The target is a SAM-dependent methyltransferase from Desulfitibacter.

Target sequence: MLNVRLATIAKYITPNSLVVDVGTDHALLPIFLIQNNLACKIIGVEINQGPFLKARKNVSTLGLEKDIELRQGDGLEPVLNEQVDVVVIAGMGGKSIVEILKRGASLLKDVKKIILQPMNGCELVRNYLFYTKGLKISDEDLVKENNRLYEIIIAEPGQSQEFDDILIEIGPMLYSKRHPLFPVLLERKIQRYRKIANNMDKSNKITAKDKMKYYDAKANCLEKVLVSCL

Starting minibinder sequence: DDEDDEELREEVEQLDALVASYARRLAKAKKKLEASDGEELEEEAERLVRLVRRQFPFFGGDLGDPVREIEEILRRLRRRR

Predicted structure:
Amino acid sequence: MLNVRLATIAKYITPNSLVVDVGTDHALLPIFLIQNNLACKIIGVEINQGPFLKARKNVSTLGLEKDIELRQGDGLEPVLNEQVDVVVIAGMGGKSIVEILKRGASLLKDVKKIILQPMNGCELVRNYLFYTKGLKISDEDLVKENNRLYEIIIAEPGQSQEFDDILIEIGPMLYSKRHPLFPVLLERKIQRYRKIANNMDKSNKITAKDKMKYYDAKANCLEKVLVSCL
Amino acid sequence: DDEDDEELREEVEQLDALVASYARRLAKAKKKLEASDGEELEEEAERLVRLVRRQFPFFGGDLGDPVREIEEILRRLRRRR
Repeated sequence: MLNVRLATIAKYITPNSLVVDVGTDHALLPIFLIQNNLACKIIGVEINQGPFLKARKNVSTLGLEKDIELRQGDGLEPVLNEQVDVVVIAGMGGKSIVEILKRGASLLKDVKKIILQPMNGCELVRNYLFYTKGLKISDEDLVKENNRLYEIIIAEPGQSQEFDDILIEIGPMLYSKRHPLFPVLLERKIQRYRKIANNMDKSNKITAKDKMKYYDAKANCLEKVLVSCL
Repeated sequence: DDEDDEELREEVEQLDALVASYARRLAKAKKKLEASDGEELEEEAERLVRLVRRQFPFFGGDLGDPVREIEEILRRLRRRR
């Protein structure tokens, strides 16, 4: 069973591709992709032994060993010598995703597509991609599952077009394509920034006023973006 | 509620780290301009200053002072043209 988040990621997989799934989570995405003829071969990477062995058992139980290979290792390190078409990095924090992207840069310059689903820190991932030569953010998606919004970021070889800084942070492709859930994302971010600013207003720390102003200004900018989408 | 506070705290900690990172970059850019000059160093410093002013306009002492110092150096260098 593939949840809505992973099913949405699967929509961006290139047909007839070699896919690497970093942090493969019981091989759920690899199994779905092979069983639905959406990829031709997949390498699943898992850093921890317990999850790695579980993923390998799931693949073995389904008889998919010829199409799905599991490797234990950190990020892209186990696949640096492969000619990979698509890289998926999902279900982890934005800091971790950026570190994986940096360490795998030699591989990633030759891949056709990178599909990212951060659990937090999406702005860190977007910032890295936008300012990395030879990569562009080519698409984005939002999916709602259990009252949580998940952001999906697609990168490809190329050059990013210019965007206002606030759009680079919040989702330039989500804005451009008028994604129907983008207003919901904006409203939630505005509420979050206002809450942080209110907490800073109550603080005795010397720098709290600067942070309060920063988060209020961010919320104001997002409100202007929200109005432009309505 | 406690999970909400932790997530908000983590976001603020990320901002603190980013501000500290830019403060170090500004200090390094200033040292480079004081030690030598050249159009590439001047352009690099100017891009950094514009980025910091755009993204962190409310961080006076940590970022604002270094920015103003770099801008003054750049003004002096440009008068020689």

Every structure and every change in binding described here is predicted, not measured.

We begin with two changes in the binder's first helix, Gln14 to Asn and Ala17 to Ile. According to the prediction, this mutant binds the target better than the starting design. Gln14 only grazes the target's Glu123 and Leu124, whereas Asn settles against Gly121 and Leu124. Ala17 has no steady partner, but the larger Ile reaches the target's Lys95 and Leu124, and binder Leu18 joins it on Leu124. Better burial of that target leucine plausibly explains the gain. The mutant becomes the parent sequence, on which further changes are made.

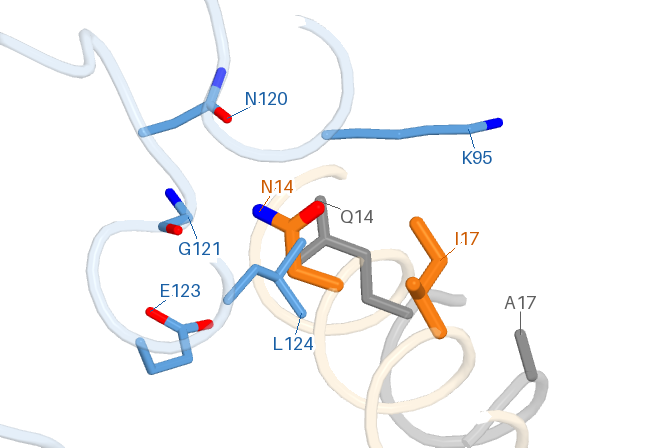
Gln14 to Asn and Ala17 to Ile near target Lys95, Gly121 and Leu124, with old side chains gray, new ones orange and target residues blue. The close-ups each come from a single predicted structure, whose polar contacts are dashed; the text counts only contacts that most of the models share.

Next come Leu18 to Tyr in the first helix and Arg54 to Val in the second. The pair is predicted to be strongly unfavorable for binding. Leu18 rests on the target's Leu124 and Asn127; Tyr keeps Asn127 but trades Leu124 for Glu123. Val cannot replace the salt bridge from Arg54 to target Asp165. A hydrophobic contact and a charge pair vanish together, so either could be responsible.

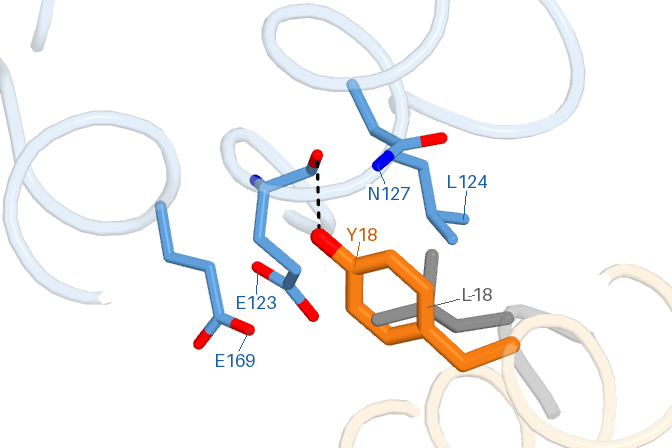
Leu18 to Tyr, with target Glu123, Leu124, Asn127 and Glu169.

Now take Leu15 to Tyr and Arg25 to Lys, both in the first helix. Per the model, they probably lower affinity sharply. Leu15 lies against the target's Tyr214 and Tyr215, while the bulkier Tyr meets Lys211 and Tyr214. The binder's Phe58 and Phe59 both lose hold of target Tyr214, which suggests that the new ring disrupts an aromatic cluster. Lys25 also only brushes target Tyr131, where Arg packs.

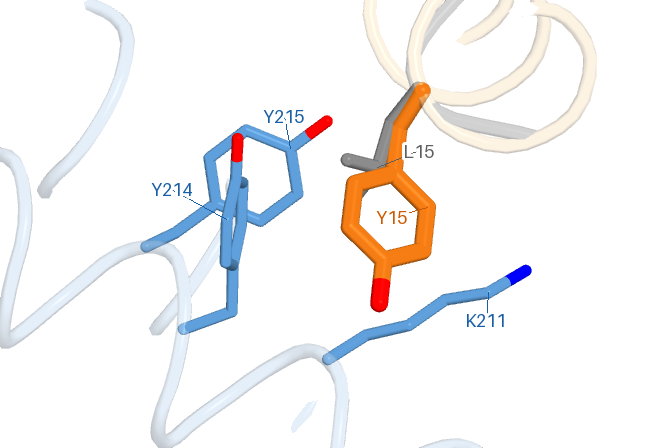
Leu15 to Tyr, with target Lys211, Tyr214 and Tyr215.

Three first-helix changes follow: Leu8 to Glu, Glu10 to Ile and Val12 to Phe. The prediction has this mutant binding better than the parent sequence. Glu8 largely gives up the packing of Leu on the target's Arg192, Lys195 and Ile196, while binder Glu11 gains a salt bridge to Arg192. Ile10 packs against target Asn120 in place of a hydrogen bond. Phe12 keeps the contacts of Val with target Ile196, Met200 and Tyr215, though not Lys211. Its ring may cover this hydrophobic patch more fully, but no single change can be credited. All three enter the parent sequence.

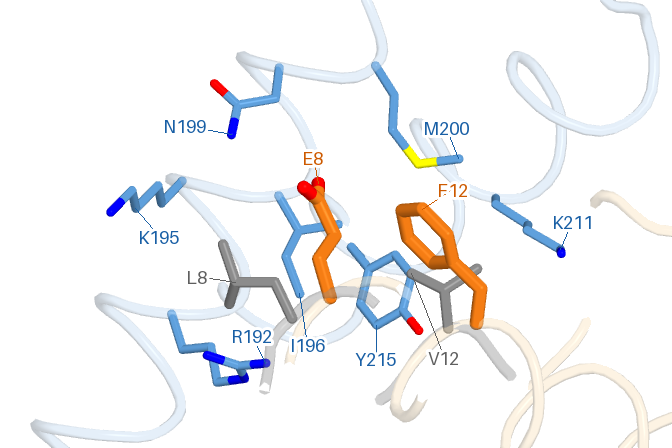
Val12 to Phe and Leu8 to Glu near target Arg192, Ile196, Met200 and Tyr215.

Consider Glu8 to Met with Ile17 to Val. In the model, the combination is neutral for binding, and the parent sequence stays. Met, like Glu, only skims the target's Ile196 and Asn199. Val still reaches target Lys95 and Leu124, so a smaller branched side chain seems sufficient. Binder Glu7 loses its bonds to target Arg192 with no apparent net cost.

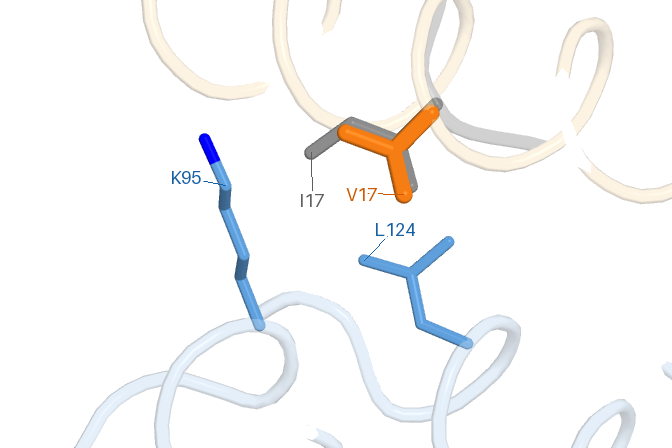
Ile17 to Val, with target Lys95 and Leu124.

Glu8 to Ile is paired next with Gln55 to Phe, in the second helix. Per the model, this probably lowers affinity. Ile8 gains packing on target Asn199. Phe55 stays against the target's Asp165 and Ile166 but cannot make the hydrogen bond that Gln forms with Lys218, and binder Arg54 loses its salt bridge to Asp165. This charged patch may suit an amide better than a nonpolar ring.

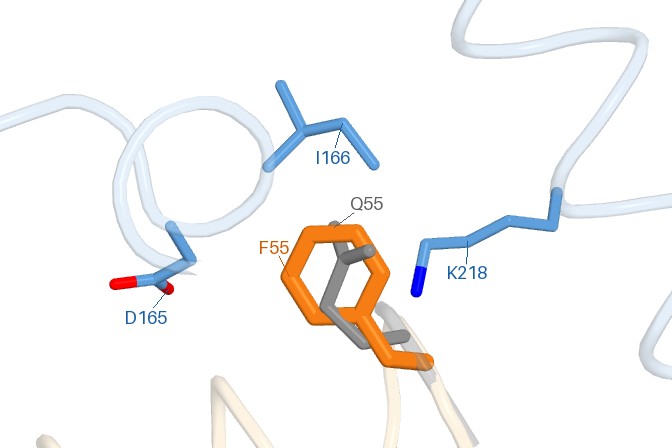
Gln55 to Phe, with target Asp165, Ile166 and Lys218.

Back on the first helix, we have Leu15 to Ile and Tyr22 to His. This mutant is predicted to bind worse than the parent sequence. Ile15 retains the target's Lys211, Tyr214 and Tyr215, yet binder Phe12 slips off Tyr215. His22 keeps target Asn127 and Tyr131 but drops the hydrogen bond to Glu169. Ile branches closer to the backbone than Leu and may fit less well, though its effect cannot be separated from that of His.

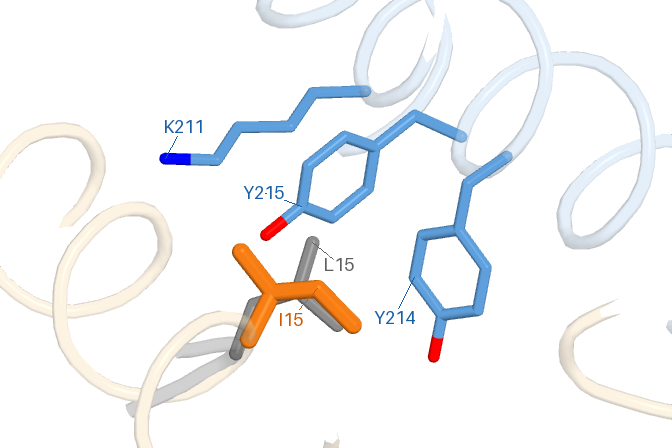
Leu15 to Ile, with target Lys211, Tyr214 and Tyr215.

The next mutant carries Glu7 to Asp in the first helix and Phe58 to Trp in the loop after the second. The computed effect on binding is neutral, so neither is kept. The shorter Asp holds a backbone hydrogen bond with target Arg192 but loses the salt bridge. Trp preserves packing on the target's Lys213 and Tyr214 and adds Asp210 and Ala217. The effects may cancel, or both may be small.

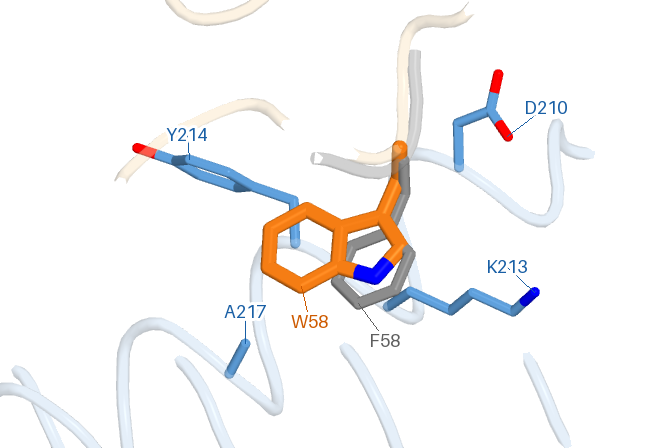
Phe58 to Trp, with target Asp210, Lys213, Tyr214 and Ala217.

Take Glu8 to Gln with Leu18 to Phe. The model indicates that affinity probably falls. Gln8 gains a hydrogen bond to target Asn199, and Phe18 adds target Glu123 to the partners of Leu. However, binder Tyr22 loses the target's Tyr131 and Glu169, and binder Gln55 loses Ile166. A ring at position 18 may gain its own contacts at the expense of others.

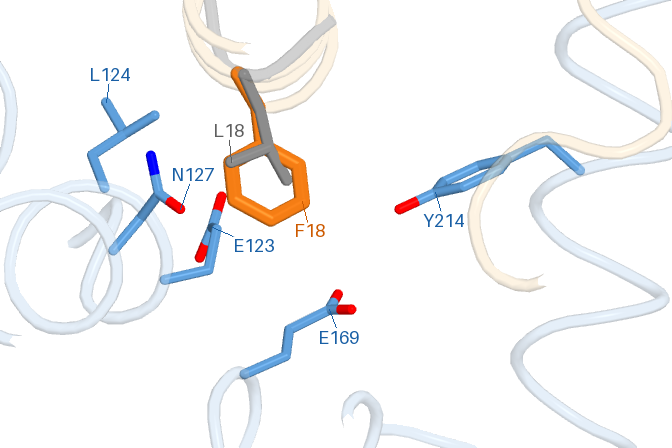
Leu18 to Phe near target Glu123, Leu124, Asn127 and Glu169.

Leu15 to Ile returns, now with Phe58 to Asn. According to the prediction, this mutant binds far worse than the parent sequence. Ile15 and binder Glu11 both lose their packing on target Tyr215, and the small, polar Asn58 keeps target Lys213 but leaves Tyr214. Uncovering both tyrosines in part could explain why the drop is larger than for Ile15 with His22.

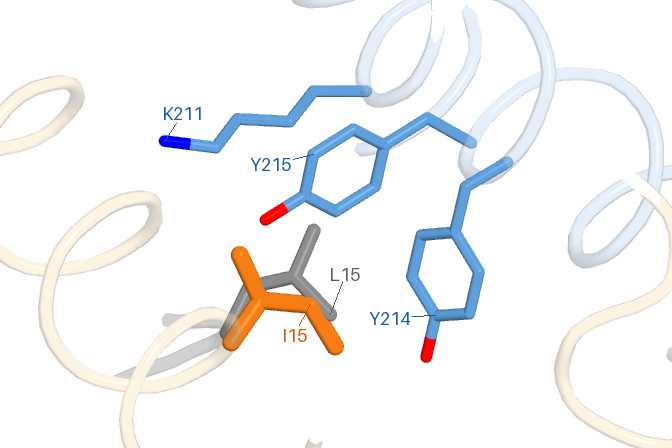
Leu15 to Ile beside target Lys211, Tyr214 and Tyr215.

Now combine Leu15 to Ser, Arg54 to Gly and Gln55 to Glu. The set is modelled as highly unfavorable for binding. Ser hardly reaches the target's Tyr214 and Tyr215, and Gly removes the salt bridges to target Asp164 and Asp165. Glu55 gives up the contacts of Gln and puts a negative charge near target Glu169. Lost packing, lost attraction and new repulsion may all contribute.

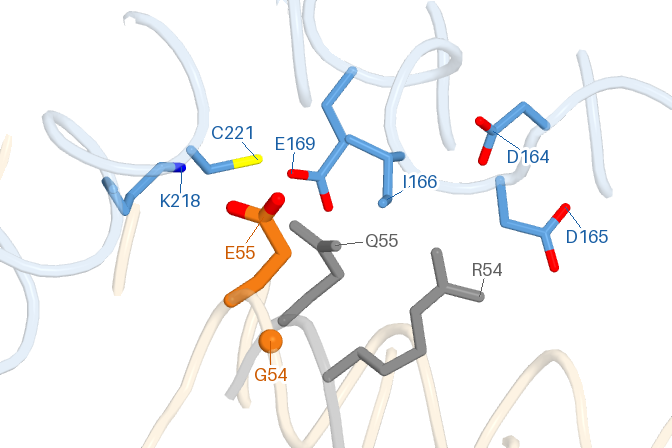
Gln55 to Glu and Arg54 to Gly near target Asp164, Asp165, Glu169 and Lys218.

Next are Ile10 to Gln, Gly38 to Asn in a loop, and Leu51 to Gly in the second helix. Per the model, they probably reduce affinity. Gln10 still lies against target Asn120, and position 38 has no steady contact either way. Gly51 nearly loses the packing of Leu on target Asp165. Since glycine also tends to destabilize helices, it is the likeliest cause.

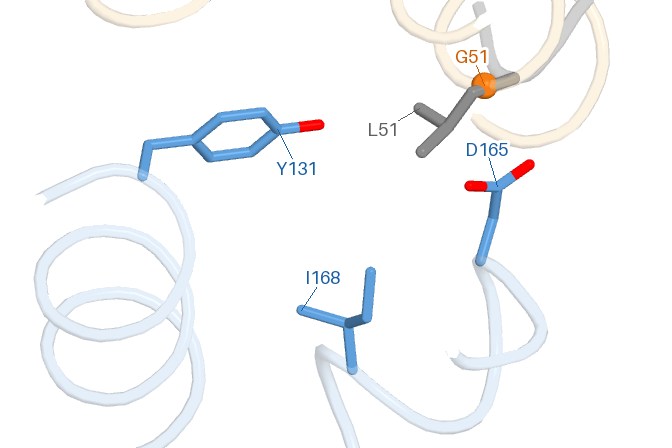
Leu51 to Gly, with target Tyr131, Asp165 and Ile168.

Ile10 to Gln appears again, with Asp16 to Glu and Ser21 to Ala on the same helix. This mutant is expected to bind much as the parent sequence does, and it is set aside. Gln10 keeps target Asn120, and Glu16 preserves the salt bridge to target Lys211. Ala21 loses a hydrogen bond to target Asn127, but binder Arg25 forms one, perhaps compensating. The tolerance of Gln10 here supports our suspicion of Gly51.

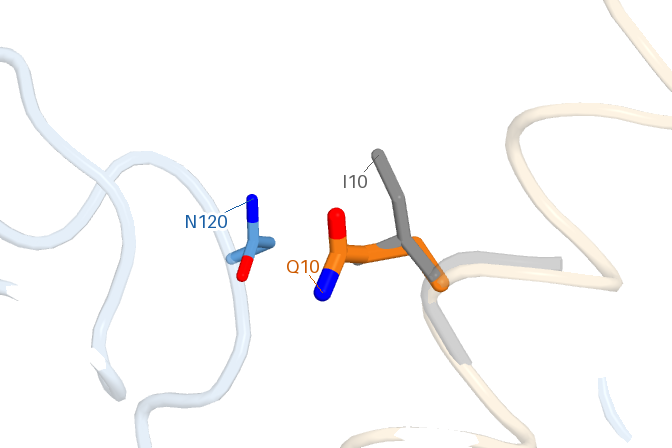
Ile10 to Gln, with target Asn120.

Consider Arg25 to Met, Gln55 to Phe and, in the loop, Phe59 to Val. Together they are predicted to be unfavorable for binding. Met rests on target Tyr131 as Arg does. Phe55 again forfeits the hydrogen bond to target Lys218, and binder Arg54 again loses its bridge to target Asp165. Val59 seems too short to reach target Tyr214. The contacts point to positions 55 and 59 more than to 25.

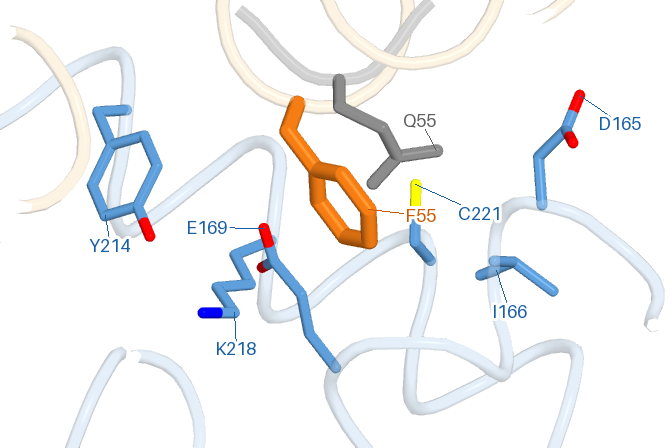
Gln55 to Phe near target Asp165, Ile166, Tyr214 and Lys218.

Now take Asp1 to Gly at the binder's N-terminus, with Glu3 to Val and Lys28 to Arg in the first helix. Per the model, they probably do not alter affinity, and none is adopted. No steady target contact involves these positions before or after, which is presumably why they tolerate change.

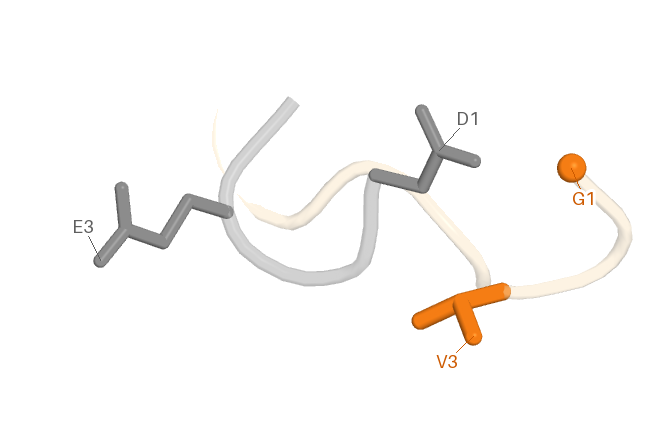
Asp1 to Gly and Glu3 to Val, with the old binder laid onto the new pose and no target residue near enough to draw.

Another mutant combines Asn14 to Gln, Arg25 to Asn and Leu51 to Ala. Its predicted binding is about that of the parent sequence, which is retained. Gln14 keeps the hydrogen bond to target Asn120 and the packing on Leu124, Asn25 stays on target Tyr131, and Ala51 still meets target Asp165. Restoring Gln14 with no net loss hints, without proving, that Ile17 matters more in the first mutant's gain.

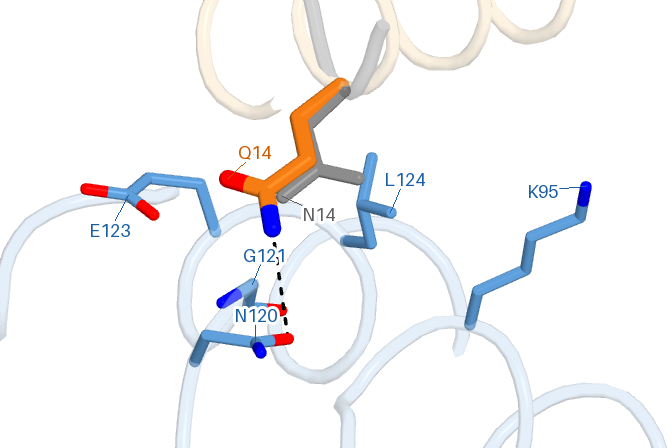
Asn14 to Gln near target Asn120, Gly121, Glu123 and Leu124.

Next come Glu8 to Ile, Glu13 to Lys and Leu15 to Ser, all in the first helix. They are computed to be very unfavorable for binding. The mutant cannot be placed reliably on the target, so there are no new contacts to read. In the parent sequence, Glu13 forms a salt bridge with target Lys95 and Leu15 covers target Tyr214 and Tyr215. We can only infer that reversing the charge and shrinking the leucine undermine both sites.

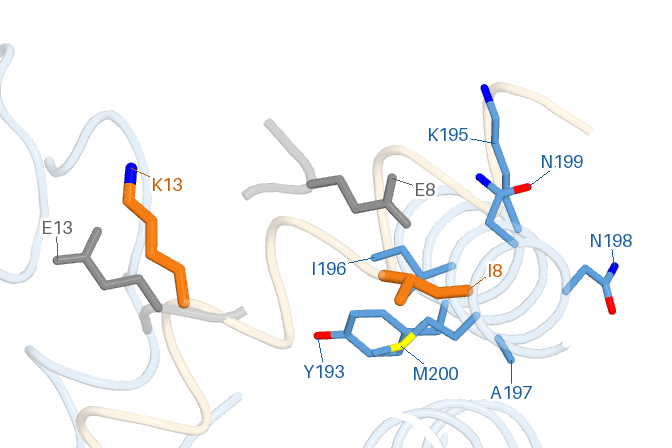
Glu8 to Ile and Glu13 to Lys, with the mutant laid onto the parent's pose and target Lys195, Ile196, Asn199 and Met200 drawn.

Now combine Leu15 to Tyr, Tyr22 to Asn and Phe58 to Tyr. Per the model, affinity probably drops steeply. Tyr15 again misses target Tyr215, and Tyr58 leaves target Tyr214. The short Asn22 loses the hydrogen bonds to the target's Asn127 and Glu169 and the packing on Tyr131. Weakening two separate patches may account for the size of the loss.

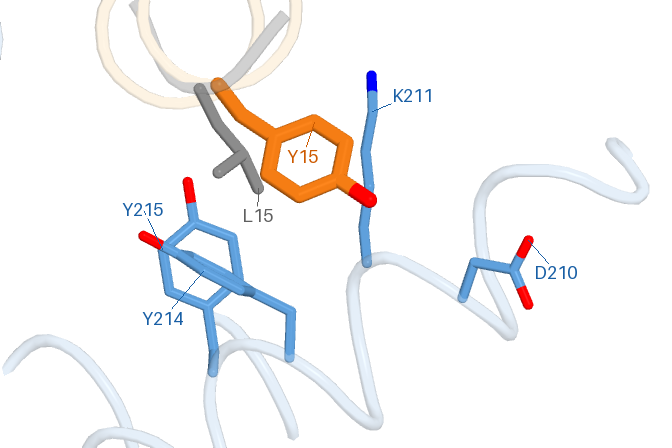
Leu15 to Tyr, with target Asp210, Lys211, Tyr214 and Tyr215.

The best design overall is therefore the fourth mutant, which carries Leu8 to Glu, Glu10 to Ile, Val12 to Phe, Gln14 to Asn and Ala17 to Ile. It is predicted to bind far better than the starting design, and its interface is modelled with confidence.

Final sequence: DDEDDEEERIEFENLDILVASYARRLAKAKKKLEASDGEELEEEAERLVRLVRRQFPFFGGDLGDPVREIEEILRRLRRRR

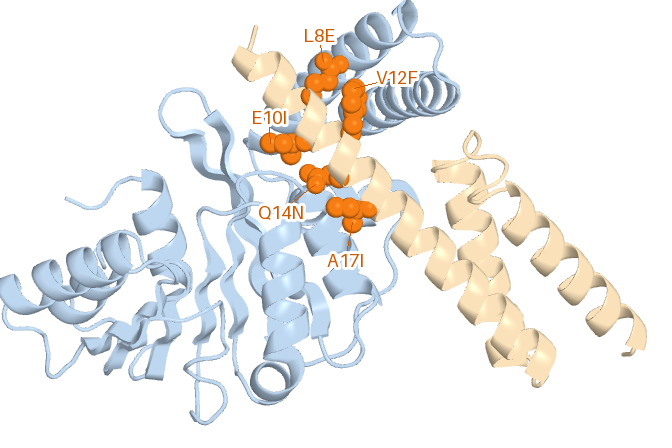
The whole final complex, with the target pale blue, the binder pale orange and the side chains that differ from the start as orange spheres.

What does this target want from a binder? Every mutant carries several changes, so preferences at single positions are inferences. The predictions favor hydrophobic cover on two patches. Around the target's Ile196, Met200, Tyr214 and Tyr215, they favor Phe at binder position 12, Leu at 15 and aromatic loop residues at 56, 58 and 59, with Trp tolerated at 58. Around target Leu124, they favor Ile or Val at binder position 17, Leu at 18 and Asn or Gln at 14.

Among polar contacts, the predictions favor keeping binder Arg54 opposite target Asp164 and Asp165, binder Gln55 opposite target Lys218, and binder Tyr22 against target Asn127 and Tyr131. Acidic side chains at binder positions 13 and 16 complement the target's Lys95 and Lys211. Binder positions 1, 3, 7, 8, 10, 21, 25 and 28 each accept at least one alternative.

The clearest thing to avoid is replacing binder Leu15: every mutant with Tyr, Ile or Ser there is predicted to bind worse. The predictions also disfavor mutants with a ring at 18, His or Asn at 22, Gly in the second helix, Phe or Glu at 55, no Arg at 54, or small side chains in place of the loop's aromatics.